Sequence changes in a minibinder against an Acidithiobacillus monooxygenase

The target, antibiotic biosynthesis monooxygenase from Acidithiobacillus: MHARGEVTPRVGSNDFYLITTCKITEHDAPNFLTQFVTAREYIRHQPGFIRHHLFENHHPDAAFRFINVAAWQSMKDFVTAFSSPEFKKLIKGGFDYSSQIIVARRATALGSIF

The starting binder, 67 residues long: DKEILELIAAVLRFLLAFRNSKSGKSAEFTINIVKGDKEYKITIDVDPDMTFDEVLKKAQKKLDKQQ

This is the structural model for those sequences.
């Protein structure tokens, strides 16, 4: 029975978002970005990864240099990807930085959660 | 909550992978998780010689205090 053209609910209705800030020196920012790209190449192939947007703030007095907003299908998928020994081997690190991470879901009609 | 601790551990693996610094400076990490009606917010100062396990134990202690 083919009664109606129902729209299948979007998989992203349970989207899991991580908002990550990074306060890092201007000197270290290019190398940090290079290693971030390396991490992204691993992460974008992991089950449940949806997308991300990385923002860079070049203002010298900024409270943070980078903000990343990443979307995952579930918390479990995020945990699996970042618990992998493969991920740990990819990143050399070497950065003095501070960070805030906010776990959120997408606001419906009201805009971003700060 | 075991699920929240697993999430914090994964977040810390990510943060500490990029940190891995020998500068002698401490770093501050703040993790804020909202799940349902509950909010879990911890701030951790990480000394340069702390291991992942030590950082995770510190995070767990802070979570336990938020009962």
């Amino acid at each position: 029975m083919h009664a109606r053209g129902e729209v299948t609910p979007r998989v992203g209705s349970n989207d899991f978002y991580l908002i990550t800030t990074c306060k890092i020196t201007e000197h270290d920012a290019p190398n940090f970005l290079t290693q971030f790209v390396t991490a992204r190449e691993y992460i974008r192939h992991q089950p449940g990864f949806i997308r991300h947007h990385l923002f860079e703030n070049h203002h010298p007095d900024a409270a943070f240099r980078f903000i990343n907003v990443a979307a995952w299908q579930s918390m479990k998928d995020f945990v699996t990807a970042f618990s992998s020994p493969e991920f740990k081997k990819l990143i050399k690190g070497g950065f003095d930085y501070s960070s805030q991470i906010i776990v959120a879901r997408r606001a419906t009609a009201l805009g971003s959660i700060f | 909550d075991k699920e929240i601790l697993e999430l914090i551990a994964a977040v810390l693996r990510f943060l500490l992978a990029f940190r891995n610094s020998k500068s002698g400076k401490s770093a501050e990490f703040t993790i804020n998780i909202v799940k349902g009606d509950k909010e879990y917010k911890i701030t951790i100062d990480v000394d340069p010689d702390m291991t992942f396990d030590e950082v995770l134990k510190k995070a767990q202690k802070k979570l336990d205090k938020q009962q």

All structures and binding effects described here were inferred by computation, and none was observed in an experiment.

In the starting model, the binder's first helix lay against a largely hydrophobic surface that included the target's M75, F78, V79, F82 and I101. The end of that helix reached the target's F32, Q35 and F36, and the binder loop after it ran beside the target loop from I91 to Y97. The binder's first strand paired with the target strand from S99 to V103. Each trial was made on the best design up to that point, called the parent, and was compared with it.

Trial 1. R13N changed a residue in the binder's first helix, where the arginine had rested against the target's S83 and formed a hydrogen bond with it. The change was predicted to strengthen binding, and this design became the parent. The asparagine hydrogen-bonded to the backbone of the target's F82 instead, while binder F14 gained contact with target F87 and binder I31 with target I101. A short polar side chain may have let the helix settle more snugly than the long, flexible arginine had.

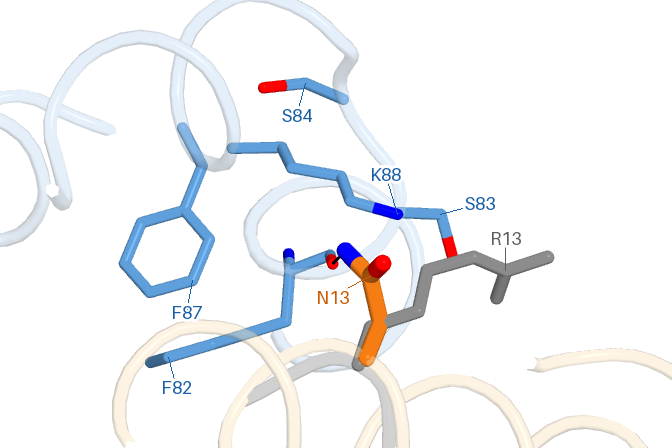
R13N near the target's F82, S83, F87 and K88, with the old side chain in gray, the new one in orange and target residues in blue. Here and below, any dashes link polar atoms that lie close in one sampled model; some don't hold up in repeat predictions, and the text doesn't count them.

Trial 2. T30E was made in the binder's first strand. The threonine had touched the target's Q100, and its backbone had paired with S99 and I101. Predicted binding was essentially unchanged, so the parent was kept. The glutamate added a hydrogen bond to Q100 and retained the backbone link to I101, but not that to S99. The gain and loss may have offset each other, or a bond between flexible polar side chains may simply have been worth little.

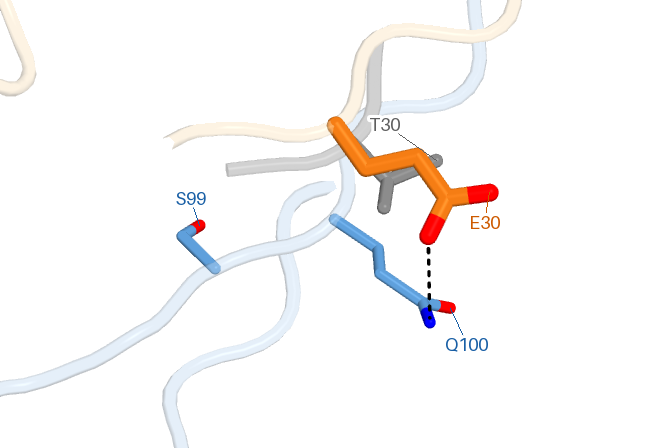
T30E beside the target's S99 and Q100.

Trial 3. E28D shortened an acidic residue on the same binder strand, whose contact had been a backbone hydrogen bond with the target's S99. The design came out about level with the parent in the prediction and was not carried forward. Aspartate made the same bond. Since the interaction belonged to the main chain, the length of the side chain probably mattered little.

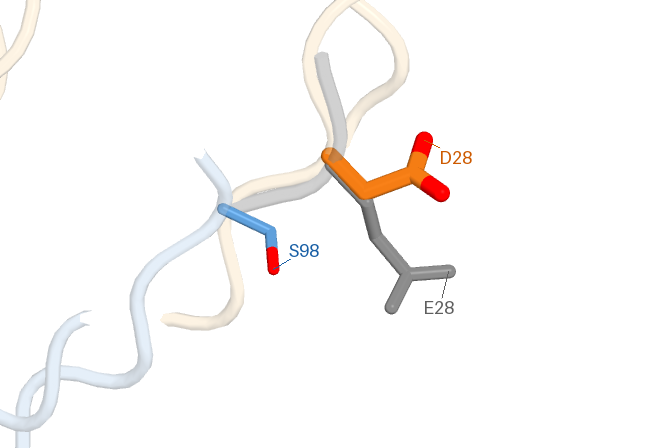
E28D and the target's S98.

Trial 4. L7N put a polar amide early in the binder's first helix, where leucine had nestled among the target's F16, M75, F78, V79 and V103. The predicted effect was negative. Of these residues, asparagine reached only M75. Binder E3 also lost M75, and farther along the helix F14 and F18 lost the target's F87 and F95, respectively. An amide is costly to bury without hydrogen-bonding partners, and it probably filled this oily hollow less well than leucine.

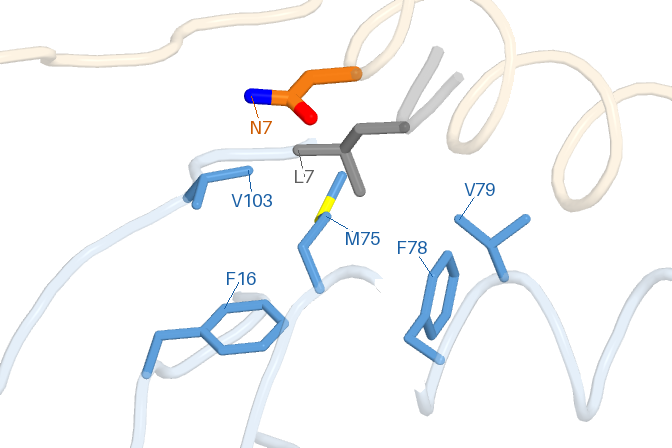
L7N among the target's F16, M75, F78, V79 and V103.

Trial 5. F18V changed the last residue of the binder's first helix. The phenylalanine ring had sat among the target's F32, Q35, F36, I91, F95 and Y97, with its backbone hydrogen-bonded to G94 and F95. Predicted binding was greatly reduced. The binder could not be placed on the target with confidence, so no new contacts could be assigned. Valine presumably lacked the reach and flat surface needed to occupy this aromatic pocket.

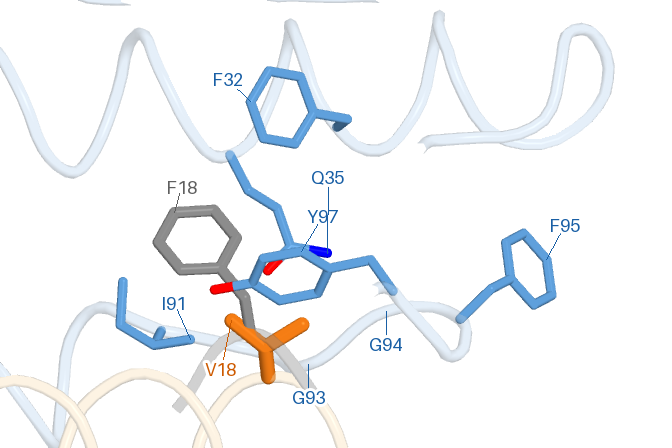
F18V with the target's F32, Q35, I91, F95 and Y97.

Trial 6. F29S replaced a ring on the binder's first strand that had lain against the target's Y97 and S99. This design came out behind in the prediction. Serine made no lasting contact with the target. Binder E28 and T30 lost their backbone bonds to target S99, and binder S23 lost its bond to target D96. The helix picked up contacts with the target's V79, F87 and K88, which evidently did not compensate. The ring may have helped to hold this end of the strand in position.

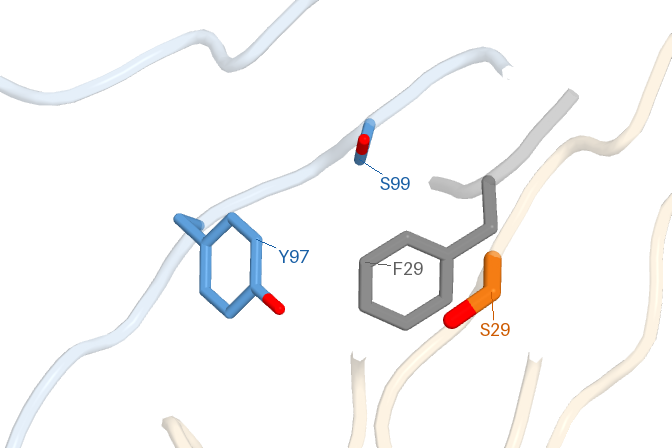
F29S next to the target's Y97 and S99.

Trial 7. F29L exchanged the same ring, the binder's contact with target Y97 and S99, for an aliphatic side chain. It was predicted to impair binding severely. Leucine only grazed S99. The backbone bonds from binder F18 to target F95 and from binder R19 to target G94 disappeared, as did the contact of binder I31 with target I101. Hydrophobicity alone seemed insufficient here, which suggested that the size and flat shape of the ring mattered. The contacts did not make clear why leucine fared worse than serine.

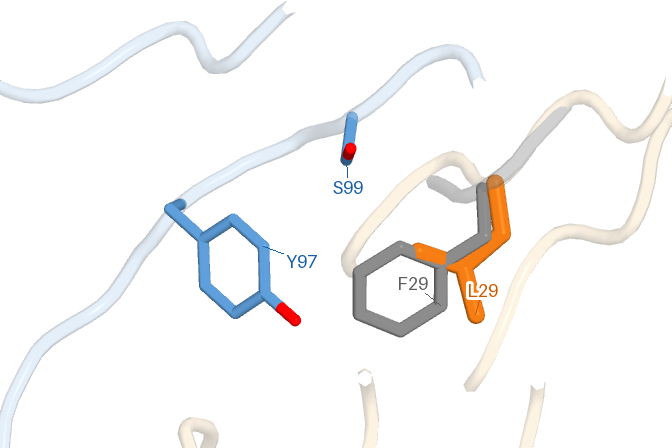
F29L next to the target's Y97 and S99.

Trial 8. A17E/F18W enlarged neighbouring residues at the end of the binder's first helix. A17 had touched the target's I91, and F18 had occupied the aromatic pocket while bonding through its backbone to G94 and F95. The pair came out far behind in the prediction. Glutamate lay against target K88 rather than I91. Tryptophan kept the pocket contacts and added A39, but the backbone bonds at position 18 were lost, along with that from binder R19 to target G94. The helix also lost some contact with target F78 and V79. Extra bulk may have pushed it out of position, though the effect could not be assigned to either change alone.

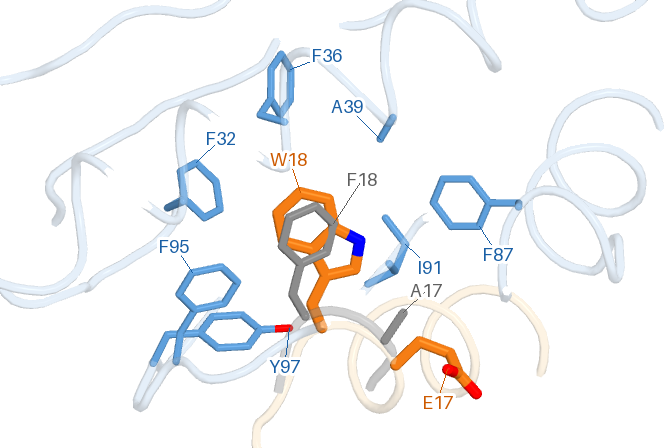
A17E/F18W with the target's F32, F36, A39, I91, F95 and Y97.

Trial 9. F29A cut the binder ring that had touched target Y97 and S99 down to a methyl group. The predicted effect was strongly negative. Alanine held no steady contact with the target, and binder F18 lost its backbone bonds to target G94 and F95. New polar interactions, including a salt bridge from binder R19 to target D96, did not make up the difference. As with serine and leucine, removing the ring disturbed bonds made by other residues, consistent with F29 supporting the surrounding interface.

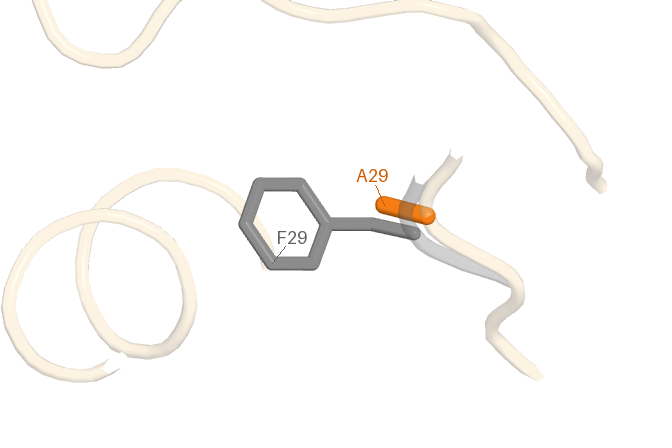
F29A, with the old binder laid onto the new pose and no target residue near enough to be drawn.

Trial 10. R19D reversed a charge in the loop after the binder's first helix, where the arginine's backbone had hydrogen-bonded to the target's G94 and F95. The change was predicted to weaken binding sharply. Aspartate only brushed F95 and Y97, and the backbone bonds to the target loop were lost from both positions 18 and 19, although a few contacts appeared around target F87 and K88. Repulsion from the nearby target D96, or a different preferred loop shape, could have been responsible. Unlike position 28, this position was sensitive to its side chain despite making its contacts through the backbone.

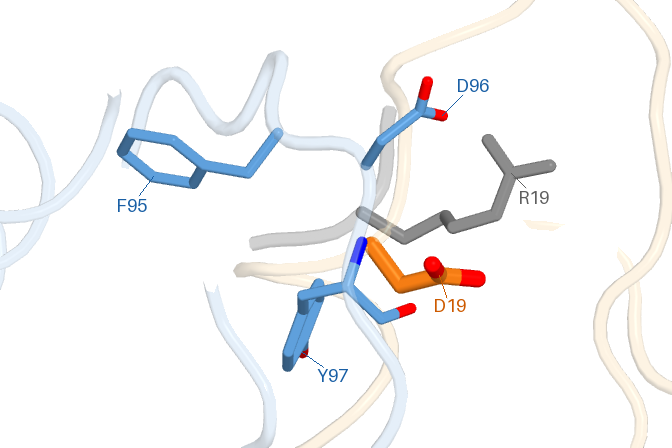
R19D beside the target's F95, D96 and Y97.

Trial 11. V11T/A27P combined changes in the binder's first helix and first strand. V11 had touched the target's F78 and I101, while A27 had only skimmed Y97. Predicted binding was reduced. Threonine kept I101 but lost F78, and proline had no persistent target contact. Binder S23 and E28 lost their hydrogen bonds to target D96 and S99, respectively, and binder T30 lost contact with Q100. A hydroxyl may have suited the nonpolar patch poorly, and proline may have distorted the start of the strand, but the trial did not separate these possibilities.

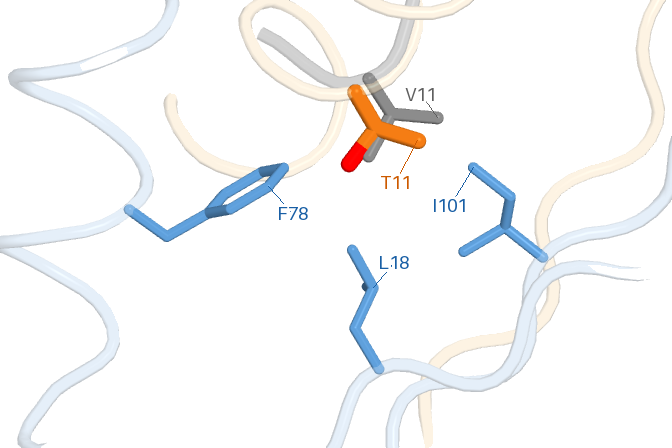
V11T near the target's L18, F78 and I101.

Trial 12. F14M altered the middle of the binder's first helix, where the ring had met the target's T20, F82 and F87. Predicted binding was improved, and this design became the parent, carrying R13N with it. Methionine kept F82 and F87 and reached the target's L18 in place of T20. Its flexible, unbranched side chain probably adapted to the space between these residues better than a rigid ring, while remaining hydrophobic.

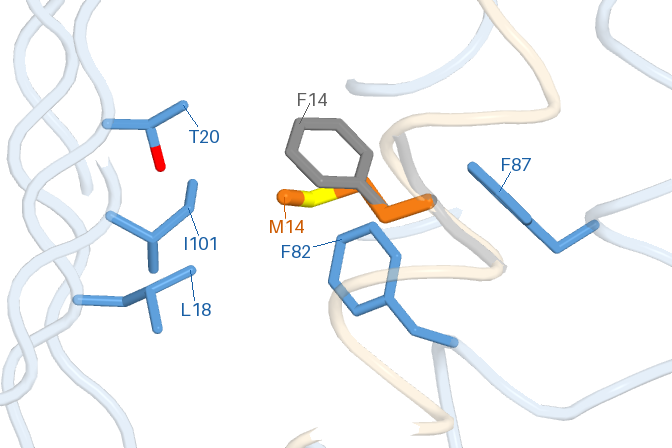
F14M among the target's L18, T20, F82, F87 and I101.

Trial 13. N13A/F18Y removed an amide and added a hydroxyl on the binder's first helix. In the current parent, N13 had hydrogen-bonded to the target's K88 and the backbone of F82, and F18 had filled the aromatic pocket, now including A39. The combination was predicted to weaken binding greatly. Alanine lost the hydrogen bonds and made only faint contact with target F82, F87 and K88. Tyrosine kept the backbone bonds and all the pocket contacts except A39. Either the missing polar bonds or the burial of a hydroxyl could have carried the cost, and neither change was tested alone.

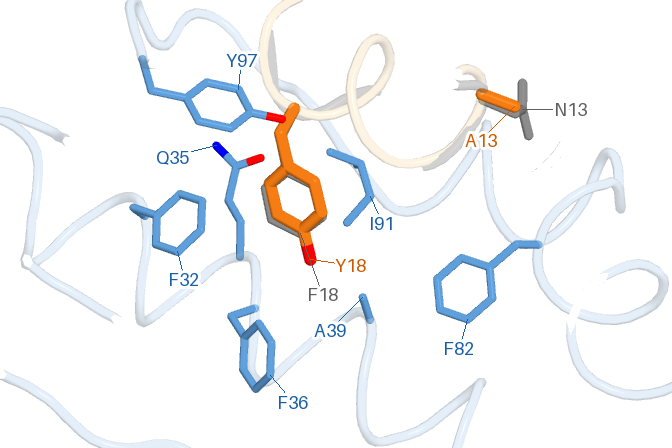
N13A/F18Y with the target's F32, Q35, F36, A39, F82, I91 and Y97.

Trial 14. T30N returned to the binder strand position that had touched target Q100 and paired with the backbone of S99 and I101. The predicted effect was neutral, and threonine was retained. Asparagine reproduced all of these contacts. Together with T30E, this suggested that the position accepted varied polar side chains, with the main chain doing most of the work.

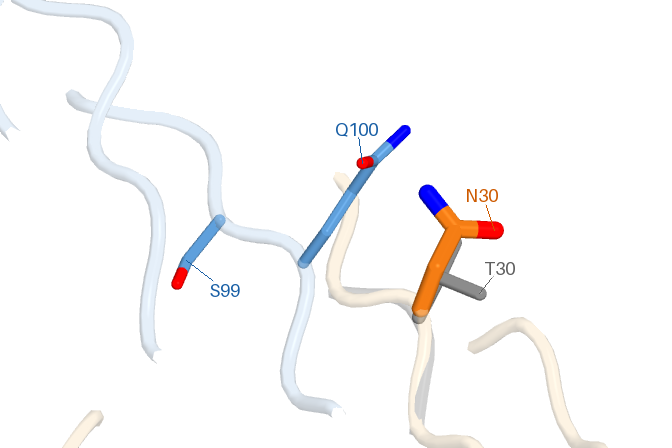
T30N beside the target's S99 and Q100.

Trial 15. E3I/N20I placed isoleucines at the start of the binder's first helix and in the loop after it. E3 had touched the target's M75, and N20 had hydrogen-bonded to the backbone of K92 and G94. The design fell far behind the parent in the prediction. I3 still touched M75, whereas I20 merely rested against target G93, and binder F18 and R19 lost their backbone bonds to the target loop. The disruption clustered around position 20, where a branched, nonpolar residue may have been unable to support the turn, but a contribution from E3I could not be excluded.

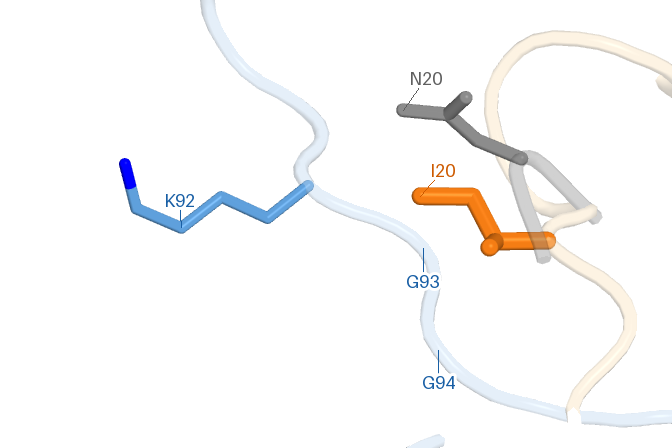
N20I beside the target's K92, G93 and G94.

Trial 16. A17V enlarged a residue near the end of the binder's first helix, where alanine had fitted against the target's F87 and I91. Predicted binding was sharply reduced. Valine kept these contacts and added K88, so the contacts alone did not explain the result. Crowding in a tight space, or valine's lower preference for helices, may have been the cause. The earlier design containing A17E was also consistent with a need for a small residue, although it had included a second change.

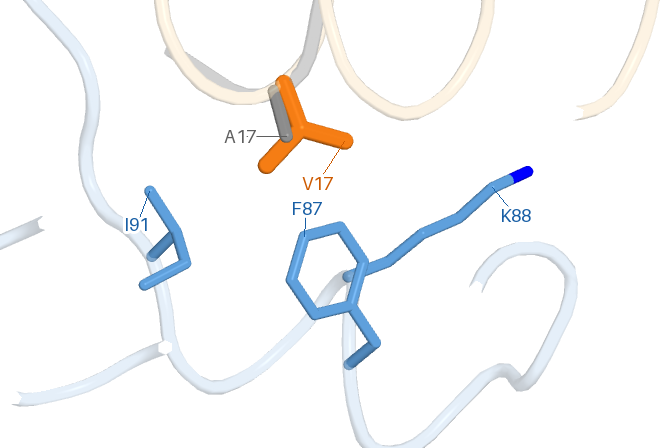
A17V against the target's F87, K88 and I91.

Trial 17. L7Y introduced an aromatic residue where the binder's leucine had contacted target F16, M75, F78 and V103. It was predicted to impair binding. Tyrosine touched only M75 and V79, while binder E3 lost target M75 and binder I31 lost target I101. The ring seemed too large to enter the hollow. Since asparagine had also failed to reach F16, F78 and V103, the site appeared to need both the size and the nonpolar character of leucine.

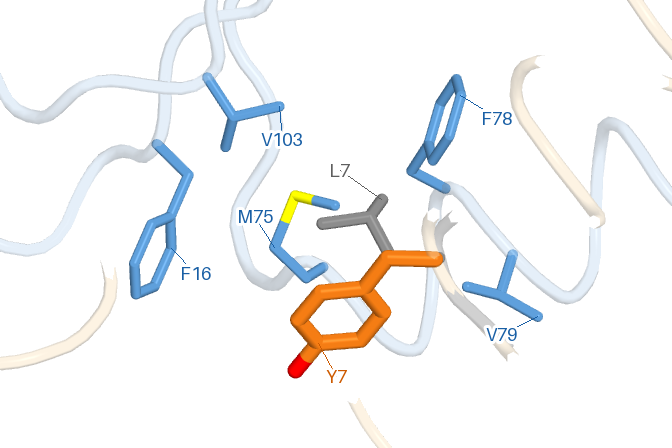
L7Y among the target's F16, M75, F78, V79 and V103.

Trial 18. L7A/F18T shrank two residues of the binder's first helix. L7 had occupied the hollow by target F16, M75, F78 and V103, and F18 the pocket around F32, F36, F95 and Y97. The predicted effect was large and negative. Alanine retained only M75. Threonine touched I91 and hydrogen-bonded to Y97, but lost the rest of the pocket, and positions 18 and 19 lost their backbone bonds to G94. New interactions, including a salt bridge from binder K25 to target D96, did not compensate. Both sites were probably underfilled, in line with the single changes there, though their shares were unknown.

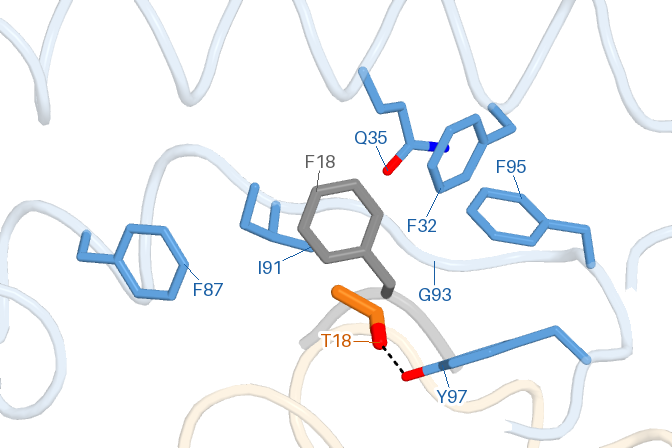
F18T with the target's F32, Q35, F87, I91, F95 and Y97.

Trial 19. V11I/A27I enlarged the binder helix residue that had touched target F78 and I101 and the binder strand residue that had only skimmed Y97. The pair came out ahead in the prediction and was adopted. I11 kept its contacts and extended to the target's L18, and I27 lay against Y97. Nearby, binder N20 took over the backbone bond to target F95 from R19 and lost its bond to K92, while binder L15 no longer rested on Y97. Added nonpolar surface plausibly helped at either position, and isoleucine suits a strand, but neither change could be credited separately.

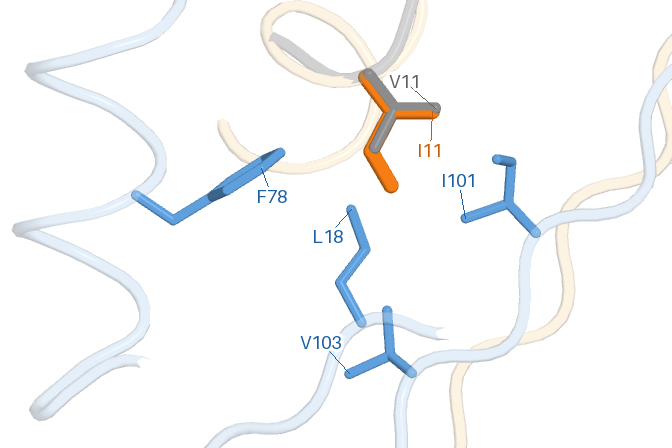
V11I near the target's L18, F78, I101 and V103.

The best design overall was that of trial 19, carrying V11I/R13N/F14M/A27I. It came out far ahead of the starting binder in the prediction, and its interface was modelled with confidence.

Its sequence: DKEILELIAAILNMLLAFRNSKSGKSIEFTINIVKGDKEYKITIDVDPDMTFDEVLKKAQKKLDKQQ

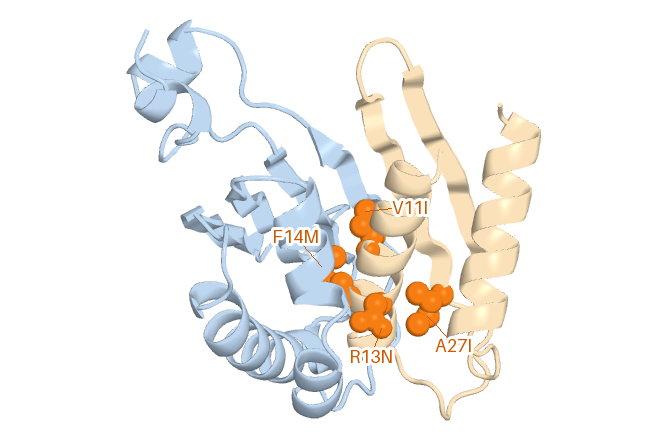
The final complex, with the target in pale blue, the binder in pale orange and the side chains that differ from the start as orange spheres.

For this target, the predictions favored a helix with closely fitted nonpolar side chains, beside a strand paired with the target's S99 to V103. On the binder helix, they favored leucine at 7 against target F16, M75 and F78, methionine at 14 against target L18 and F82, and a small alanine at 17 against F87 and I91. Phenylalanine at 18 was preferred in the aromatic pocket: valine alone, and tryptophan, tyrosine or threonine alongside other changes, all gave far weaker predicted binding. At 13, the short polar asparagine was favored over arginine.

On the binder strand, the predictions favored phenylalanine at 29 against target Y97 and S99, and tolerated the polar replacements tried at 28 and 30. Isoleucines at 11 and 27, facing target I101 and Y97 respectively, were favored as a pair. The features to avoid were a polar or oversized residue at 7, added bulk at 17, loss of the phenylalanine at 18 or 29, aspartate at 19 and probably isoleucine at 20. Many of the largest predicted losses came with broken backbone bonds between binder residues 18 to 20 and the target's G94 and F95, and new contacts elsewhere did not make up for them.